# Editing a minibinder against a carboxypeptidase regulatory-like domain

The target was a carboxypeptidase regulatory-like domain-containing protein from a Gemmatimonadota bacterium.

Target sequence: MRALTIVAAALTMQGCGLLDTDLVCTAQYVYAVTVEVQDALTGGPPGSTPTGTLTDGQYRETMESYGGQFLQGGGERPGTYDVEVRAEGYRPWRVEGVEAGHDGCHVESIHLVAEMVAPTAP

Starting binder: DDDDDFDEDFFRRYYYFFVFAPRLKNSGNREFRRHFDFVYRRYQRQYRRALGRSPGRRRRLLRRIFENFEEAMEQMQRRFPFYFIFFLLRQ

In silico complex, binder last:
Amino acid sequence: MRALTIVAAALTMQGCGLLDTDLVCTAQYVYAVTVEVQDALTGGPPGSTPTGTLTDGQYRETMESYGGQFLQGGGERPGTYDVEVRAEGYRPWRVEGVEAGHDGCHVESIHLVAEMVAPTAP
Amino acid sequence: DDDDDFDEDFFRRYYYFFVFAPRLKNSGNREFRRHFDFVYRRYQRQYRRALGRSPGRRRRLLRRIFENFEEAMEQMQRRFPFYFIFFLLRQ
């Protein structure tokens, strides 16, 4: 057993605990779900502009696009999301039950990679 | 001597949090109000927790809470500038 390791762990836990009890939430706006959209065959951007939809029960949101192949949504809203991504020339991409929690200040962001498949498989 | 001095900056931030911001909420659309509600609830929870602290710690926490809330509202203003401009012109 290494004495240095024990000392470092103890100091880290003490510092984190004291800081955590007095922290004030930052002003950042955090998205619950972010998606990088890729063509499944090439690994690169899809050939068409993707669109995304988040659903949590009756809650529904059209995701924001950024950077041409990236989607984001559920800003500061925790929930269990069903995510659907569509792009012309591809089968719809879906994932259900994406849980975005809350850490006491911000939603816990979930990062997804949507590998889009065209219907013209070999 | 903090008790004898009127802290205009703290009072301004207190007024901003409890009076100004809630009035602004009502000028926005559904998206604006949803964003506002999540941000405001975050700092309301922190405010309530701060009330349980010792007086010195409470004052320091409230100052930071109000400062960070105003920063969050500035970010909202950049995203939704129309509602802020329109509301201010009506005052």

All structures and outcomes here were computed, and none was confirmed by experiment.

## Binder arginines and the target's D22–T26 loop

Round 1 tried R42D with L61M, and honestly, the prediction looked like a big step backward. Binder R42, on helix 2, had formed a salt bridge with target E76 and hydrogen bonds to target H106 and the T26 and C105 backbones. Binder L61, on helix 3, had only grazed the target. The variant had no reliable pose. An aspartate facing E76 would plausibly be repelled, though neither edit was tested alone.

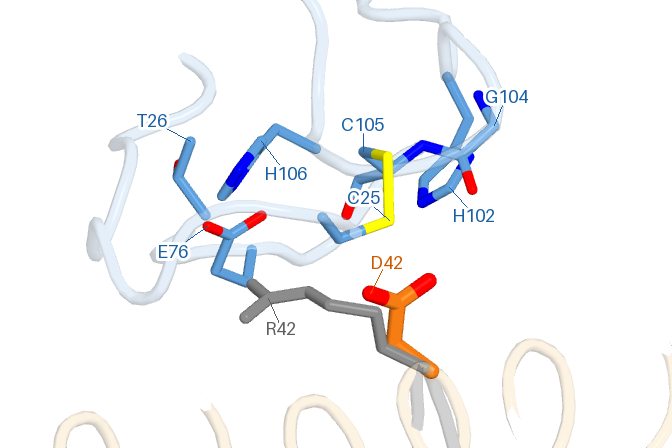
R42D on the earlier pose near target C25, T26, E76 and H106, with the old side chain gray, the new one orange and target residues blue. The close-ups each come from a single predicted structure, whose polar contacts are dashed; the discussion ignores those that don't recur across predictions.

Round 2 evaluated R34Q, Q46A, R53E and R57L, giving a far looser predicted binder than the baseline. Binder Q46 had hydrogen-bonded to the target's L23 and C25 backbones, which alanine's side chain cannot do, and binder R57 had paired with target D22. R53E also put an acid near D22. Any of these could have hurt, and no trustworthy pose emerged to settle it.

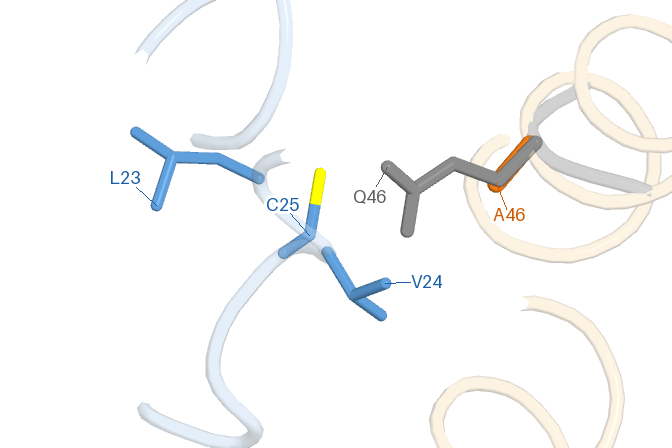
Q46A on the earlier pose, beside target L23, V24 and C25.

In round 3, with R34A and R57L, the modelled grip loosened sharply, again without a dependable pose. Binder R34 had only brushed target Y59 and R77, so losing the salt bridge from binder R57 to target D22 seemed the likelier cause.

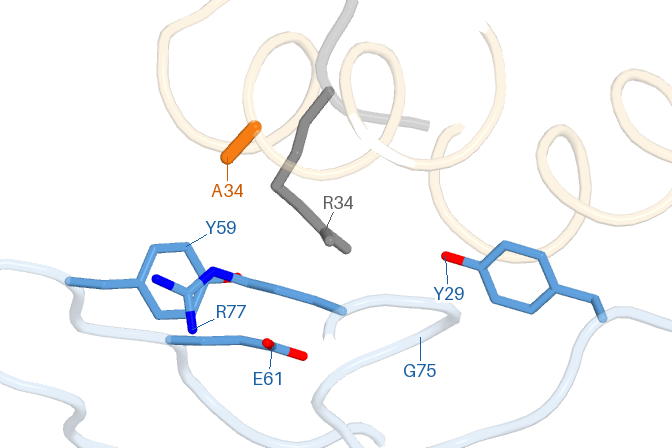
R34A near target Y29, Y59, E61 and R77.

## Helix 2 and the target's Y29, Y59 and R77

Round 4 tested Y16I and E31H, and computed scoring placed the pair above the baseline. Binder position 16, on helix 1, made no lasting contact either way. Binder E31 had sat near the like charge of target E64, whereas H31 rested against target Y59. Binder H35 traded target Y29 for hydrogen bonds to target Y59 and the G75 backbone, although binder R42 and Q75 each lost hydrogen bonding. Relief of repulsion was a reasonable explanation, but E31H was not isolated. Both edits were carried forward.

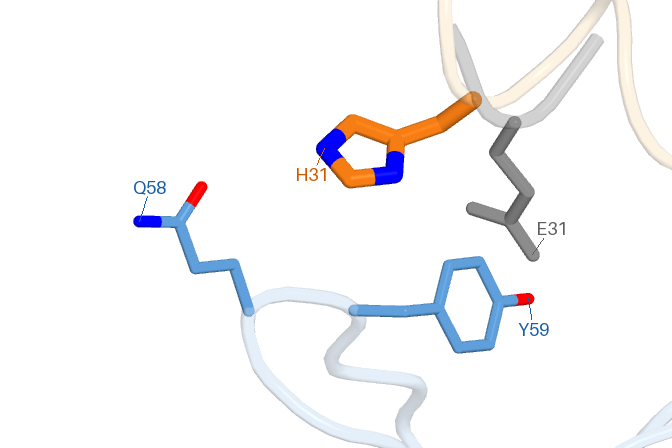
E31H near target Q58 and Y59, with the old binder laid onto the new pose.

Round 5 brought A21R and R34D, which honestly looked like a wash in the prediction. Binder position 21 stayed out of the interface. Binder R34 had leaned on the similarly charged target R77, while D34 only skimmed target Y29. The pose shifted, with binder H31 and H35 leaving target Y59 and binder R30 bonding to it, so gains may have offset losses. Neither edit was kept.

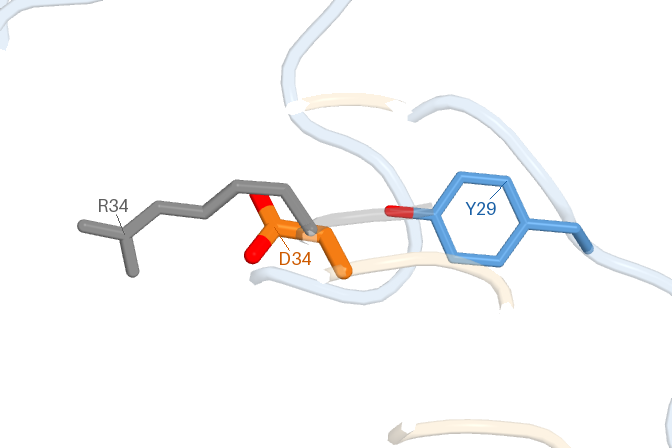
R34D beside target Y29, with the old binder laid onto the new pose.

In round 6 it was H35D and L61M under evaluation, and the result was predicted to bind far more loosely than the baseline. Binder M61 lay against target D22 just as leucine had. Binder D35 hydrogen-bonded to target Y29 but gave up histidine's contacts with target Y59, G75 and R77, and binder F38 came away from target E76, H102 and H106. That pointed toward position 35, where an acid may sit poorly near target E61 and E76.

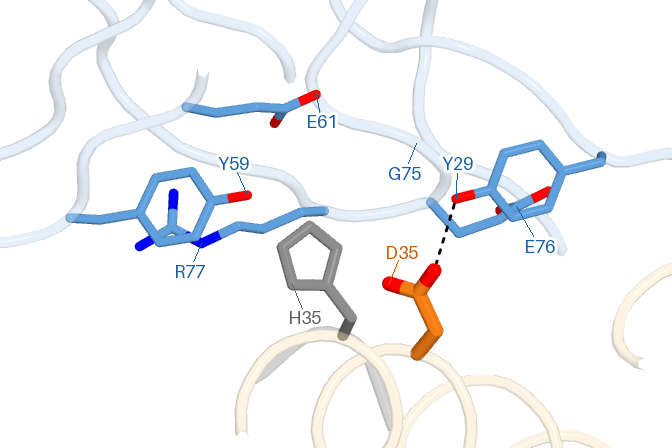
H35D among target Y29, Y59, E61, G75, E76 and R77.

Round 7 combined H31T, H35S, R53D and L61H, and the predicted grip slackened greatly. Both binder histidines had engaged target Y59, binder L61 had touched target D22, and R53, in a binder loop, had formed a salt bridge with that aspartate. With no credible pose to inspect, I could only suspect the lost rings and the charge reversal.

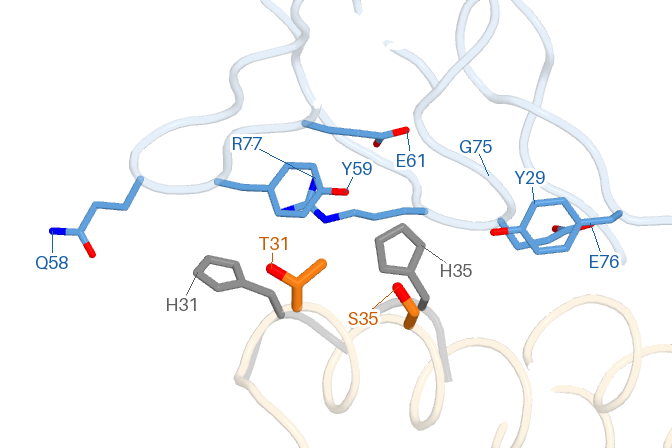
H35S and H31T on the earlier pose, near target Y29, Y59, G75 and R77.

## Helices 2 and 3 around target A27 and E76

Round 8 tried A72V and R79Y, which the modelling ranked far below the baseline. Binder V72 kept alanine's contact with target A27. Binder R79 had lain against target Y29 and hydrogen-bonded to target Y31, but Y79 found no stable partner, and the pose moved. Tyrosine probably lacked arginine's flexible reach or its charge, although the bulkier valine could have contributed.

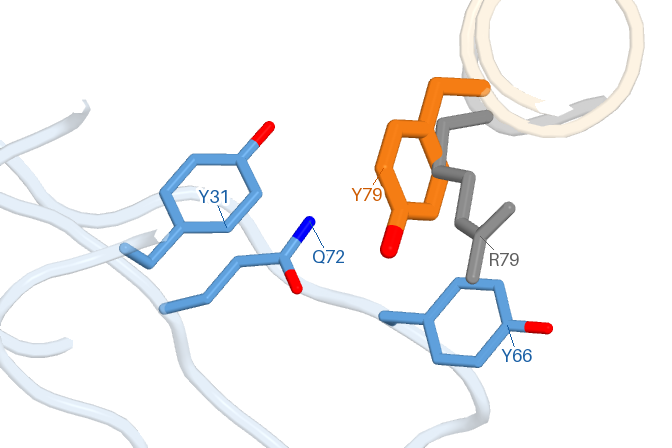
R79Y near target Y31, Y66 and Q72, with the old binder laid onto the new pose.

Round 9 introduced H35Q, F38Y, R57I and A72M, and frankly, the prediction looked like a major setback. Binder Q35 still bonded to the target's G75 backbone but swapped target Y59 for Y29. Binder Y38 lost phenylalanine's contacts with target H106 and V107, and binder I57 could not replace arginine's salt bridges to target D20 and D22. Binder M72 reached further, to target Y29 and E76, which apparently did not compensate.

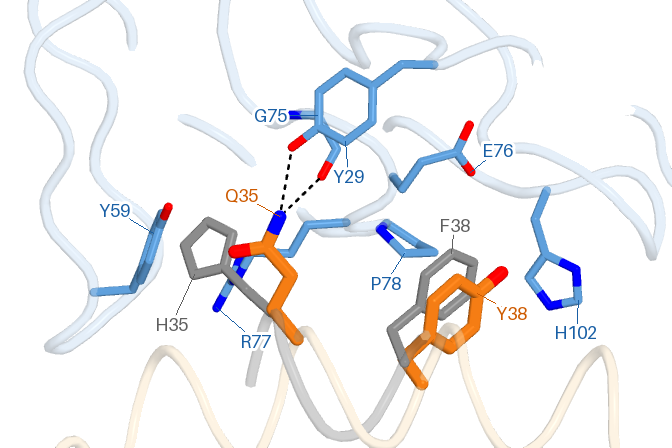
F38Y and H35Q with target Y29, Y59, G75, E76, P78 and H102.

Round 10 evaluated H35R, R42H, L61N and R79T, yielding a much weaker predicted binder than the baseline, with no convincing pose. All the replaced residues had been in contact: H35 with target Y59, R42 with target E76 and C105, L61 with target D22, and R79 with target Y29 and Y31. The disruption was too widespread to blame on one edit.

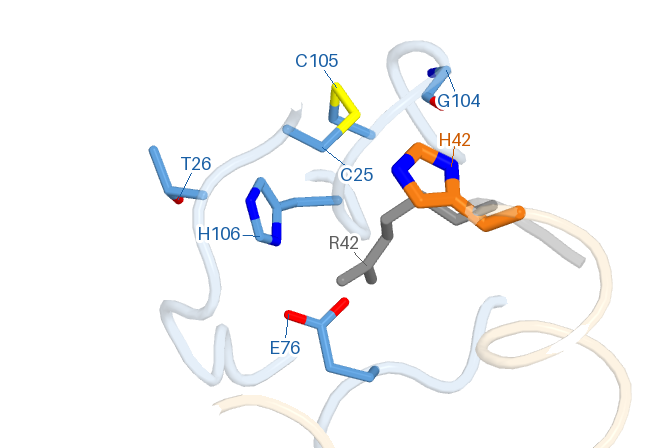
R42H on the earlier pose, near target C25, T26, E76, C105 and H106.

In round 11, with D5R, V39A, Y43T and E70F, the modelled grip tightened. Binder positions 5 and 70 had no persistent target contact before or after. Binder V39 had touched target E76, whereas A39 sat against target A27. Binder Y43 had hydrogen-bonded to the target's C25 and T26 backbones, while T43 hardly reached A27.

The pose shifted, bringing binder H31 from target Y59 to E64 and binder R34 from target R77 to Y29. Smaller side chains at 39 and 43 may have let helix 2 settle better, at the price of tyrosine's hydrogen bonds, but no edit could be credited alone. All four entered the baseline.

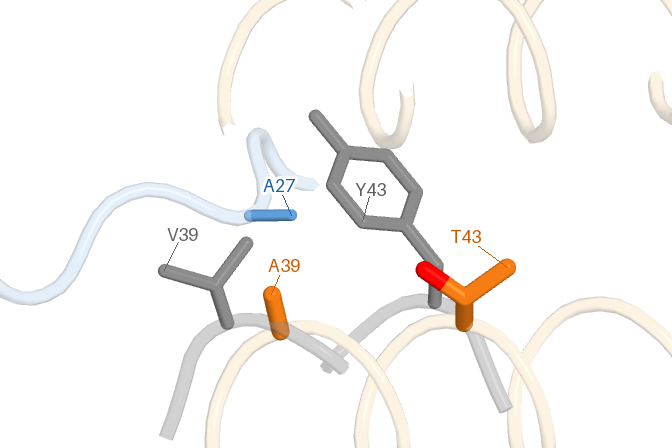
Y43T and V39A beside target A27, with the old binder laid onto the new pose.

## Helix 1

Round 12 tested F20L and K25R, and computed scoring put them about level with the baseline. Neither binder position held on to the target before or after. The hydrogen bond from binder H31 to target E64 disappeared at little apparent cost, and the edits were dropped.

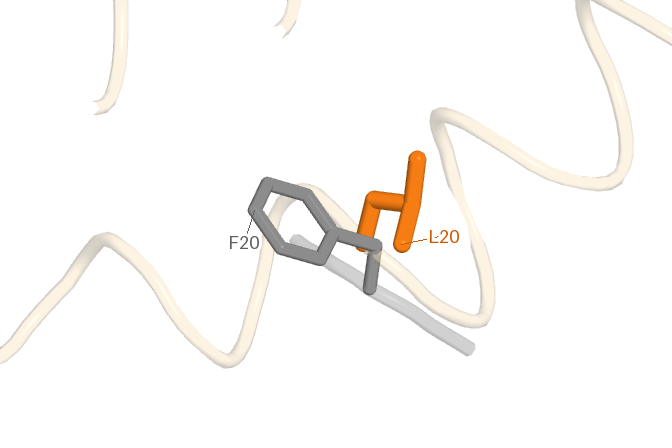
F20L, with no target residue close enough to draw.

## The contact helices and their edges

Round 13 combined H35N, F38L, R53D and N68T, and honestly, the prediction looked far worse. Binder H35 had nestled against target Y29 and Y31, and binder F38 had covered target A27, Q28, Y29, E76 and H106. Binder R53 had held target T21 and D22, and binder N68 had bonded to the target's C25 backbone. No reliable pose remained, perhaps because smaller side chains left gaps while D53 repelled target D22.

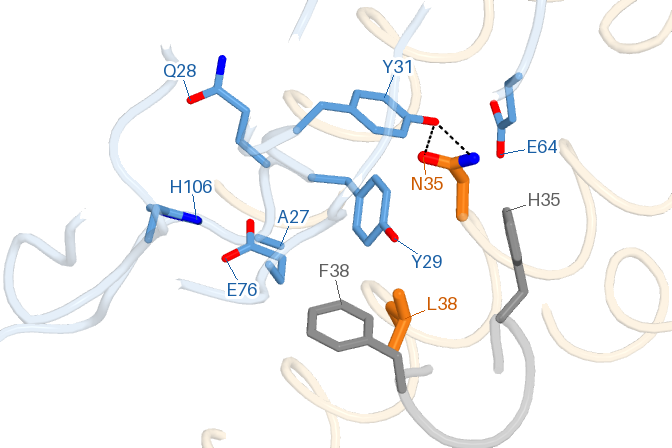
F38L and H35N with target A27, Q28, Y29, Y31, E76 and H106.

In round 14 it was the turn of R34Y and R64Q, and the variant was predicted to bind about as tightly as the baseline. Binder Y34 stayed against target Y29 but lacked arginine's salt bridge to target E64. Binder Q64 preserved the contact with target V24. Packing seemed to matter more than charge at these positions, and neither edit was retained.

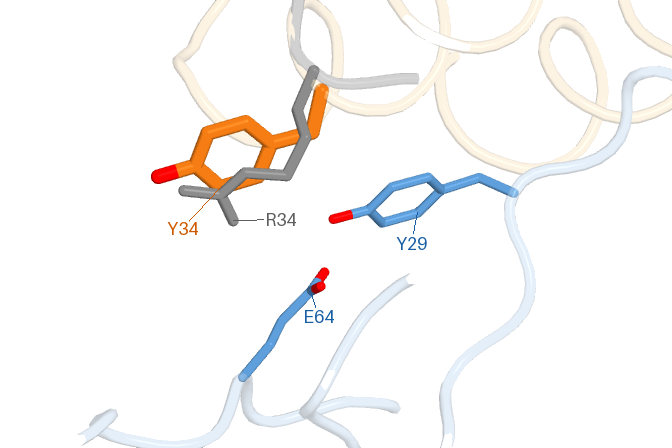
R34Y beside target Y29 and E64.

With R45Q and Q77E in round 15, the predicted grip neither tightened nor loosened appreciably. Neither binder position had a consistent target partner in either form, which probably explained why making the binder more negative there mattered little. The baseline stood.

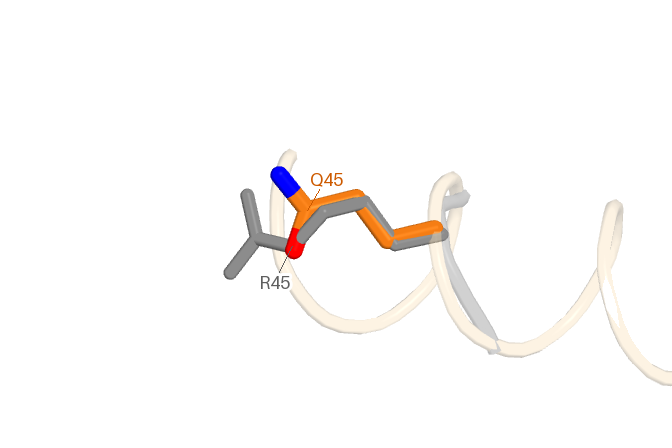
R45Q, with no target residue near enough to show.

Round 16 tried R34E, R42H, N68Q and F69Y, and computed scoring placed them below the baseline. Binder E34 still touched target Y29 but could not pair with target E64. Binder H42 kept its contacts with target C25 and C105, yet lost hydrogen bonds to the target's T26 backbone and H106. Binder Q68 lost the bond to the target's C25 backbone, while binder position 69 remained marginal. The thinner polar network plausibly explained the decline.

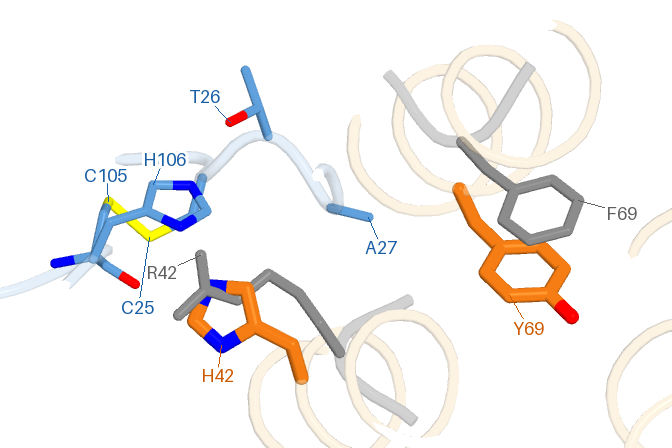
R42H and F69Y with target C25, T26, A27, C105 and H106.

## The whole interface

The best design came from round 11 and carried D5R, Y16I, E31H, V39A, Y43T and E70F. It was predicted to be far better than the start, with a confidently modelled interface.

Final binder: DDDDRFDEDFFRRYYIFFVFAPRLKNSGNRHFRRHFDFAYRRTQRQYRRALGRSPGRRRRLLRRIFENFFEAMEQMQRRFPFYFIFFLLRQ

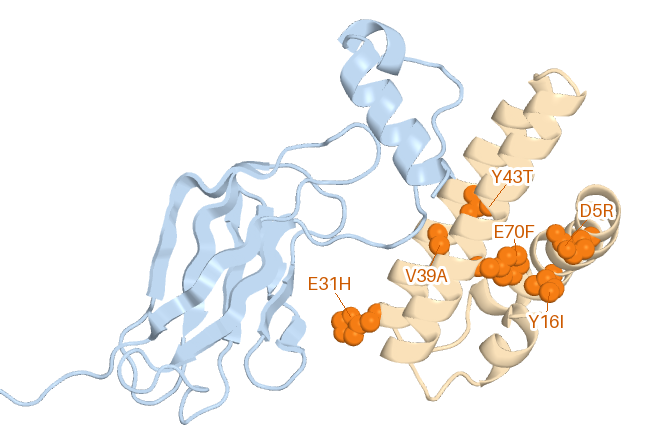
The final complex, with the target pale blue, the binder pale orange and side chains that differ from the start as orange spheres.

The predictions favored a binder that followed the target's T21–Y31 loop with helices 2 and 3. At the acidic end, that meant arginines at binder 53 and 57 pairing with target D22, with binder L61 alongside. In the middle, it meant hydrogen-bonding side chains of suitable reach, binder R42, Q46 and N68, meeting the target backbone at C25, T26 and C105, while binder R64 and I65 covered target V24. Further along, it meant rings at binder H35 and F38 against the surface around target Y29, and binder H31 and R79 facing target E64.

The favored design also had small residues at binder 39, 43 and 72, around target A27. Binder 34 and 64 tolerated some substitutions, as did the non-contacting positions 20, 21, 25, 45 and 77.

The predictions argued against acids at binder 31, 35, 42 or 53, hydrophobic replacements for binder R57, and giving up binder R42 or R79. Because every round changed several residues, these preferences were inferred from combinations rather than shown for single edits.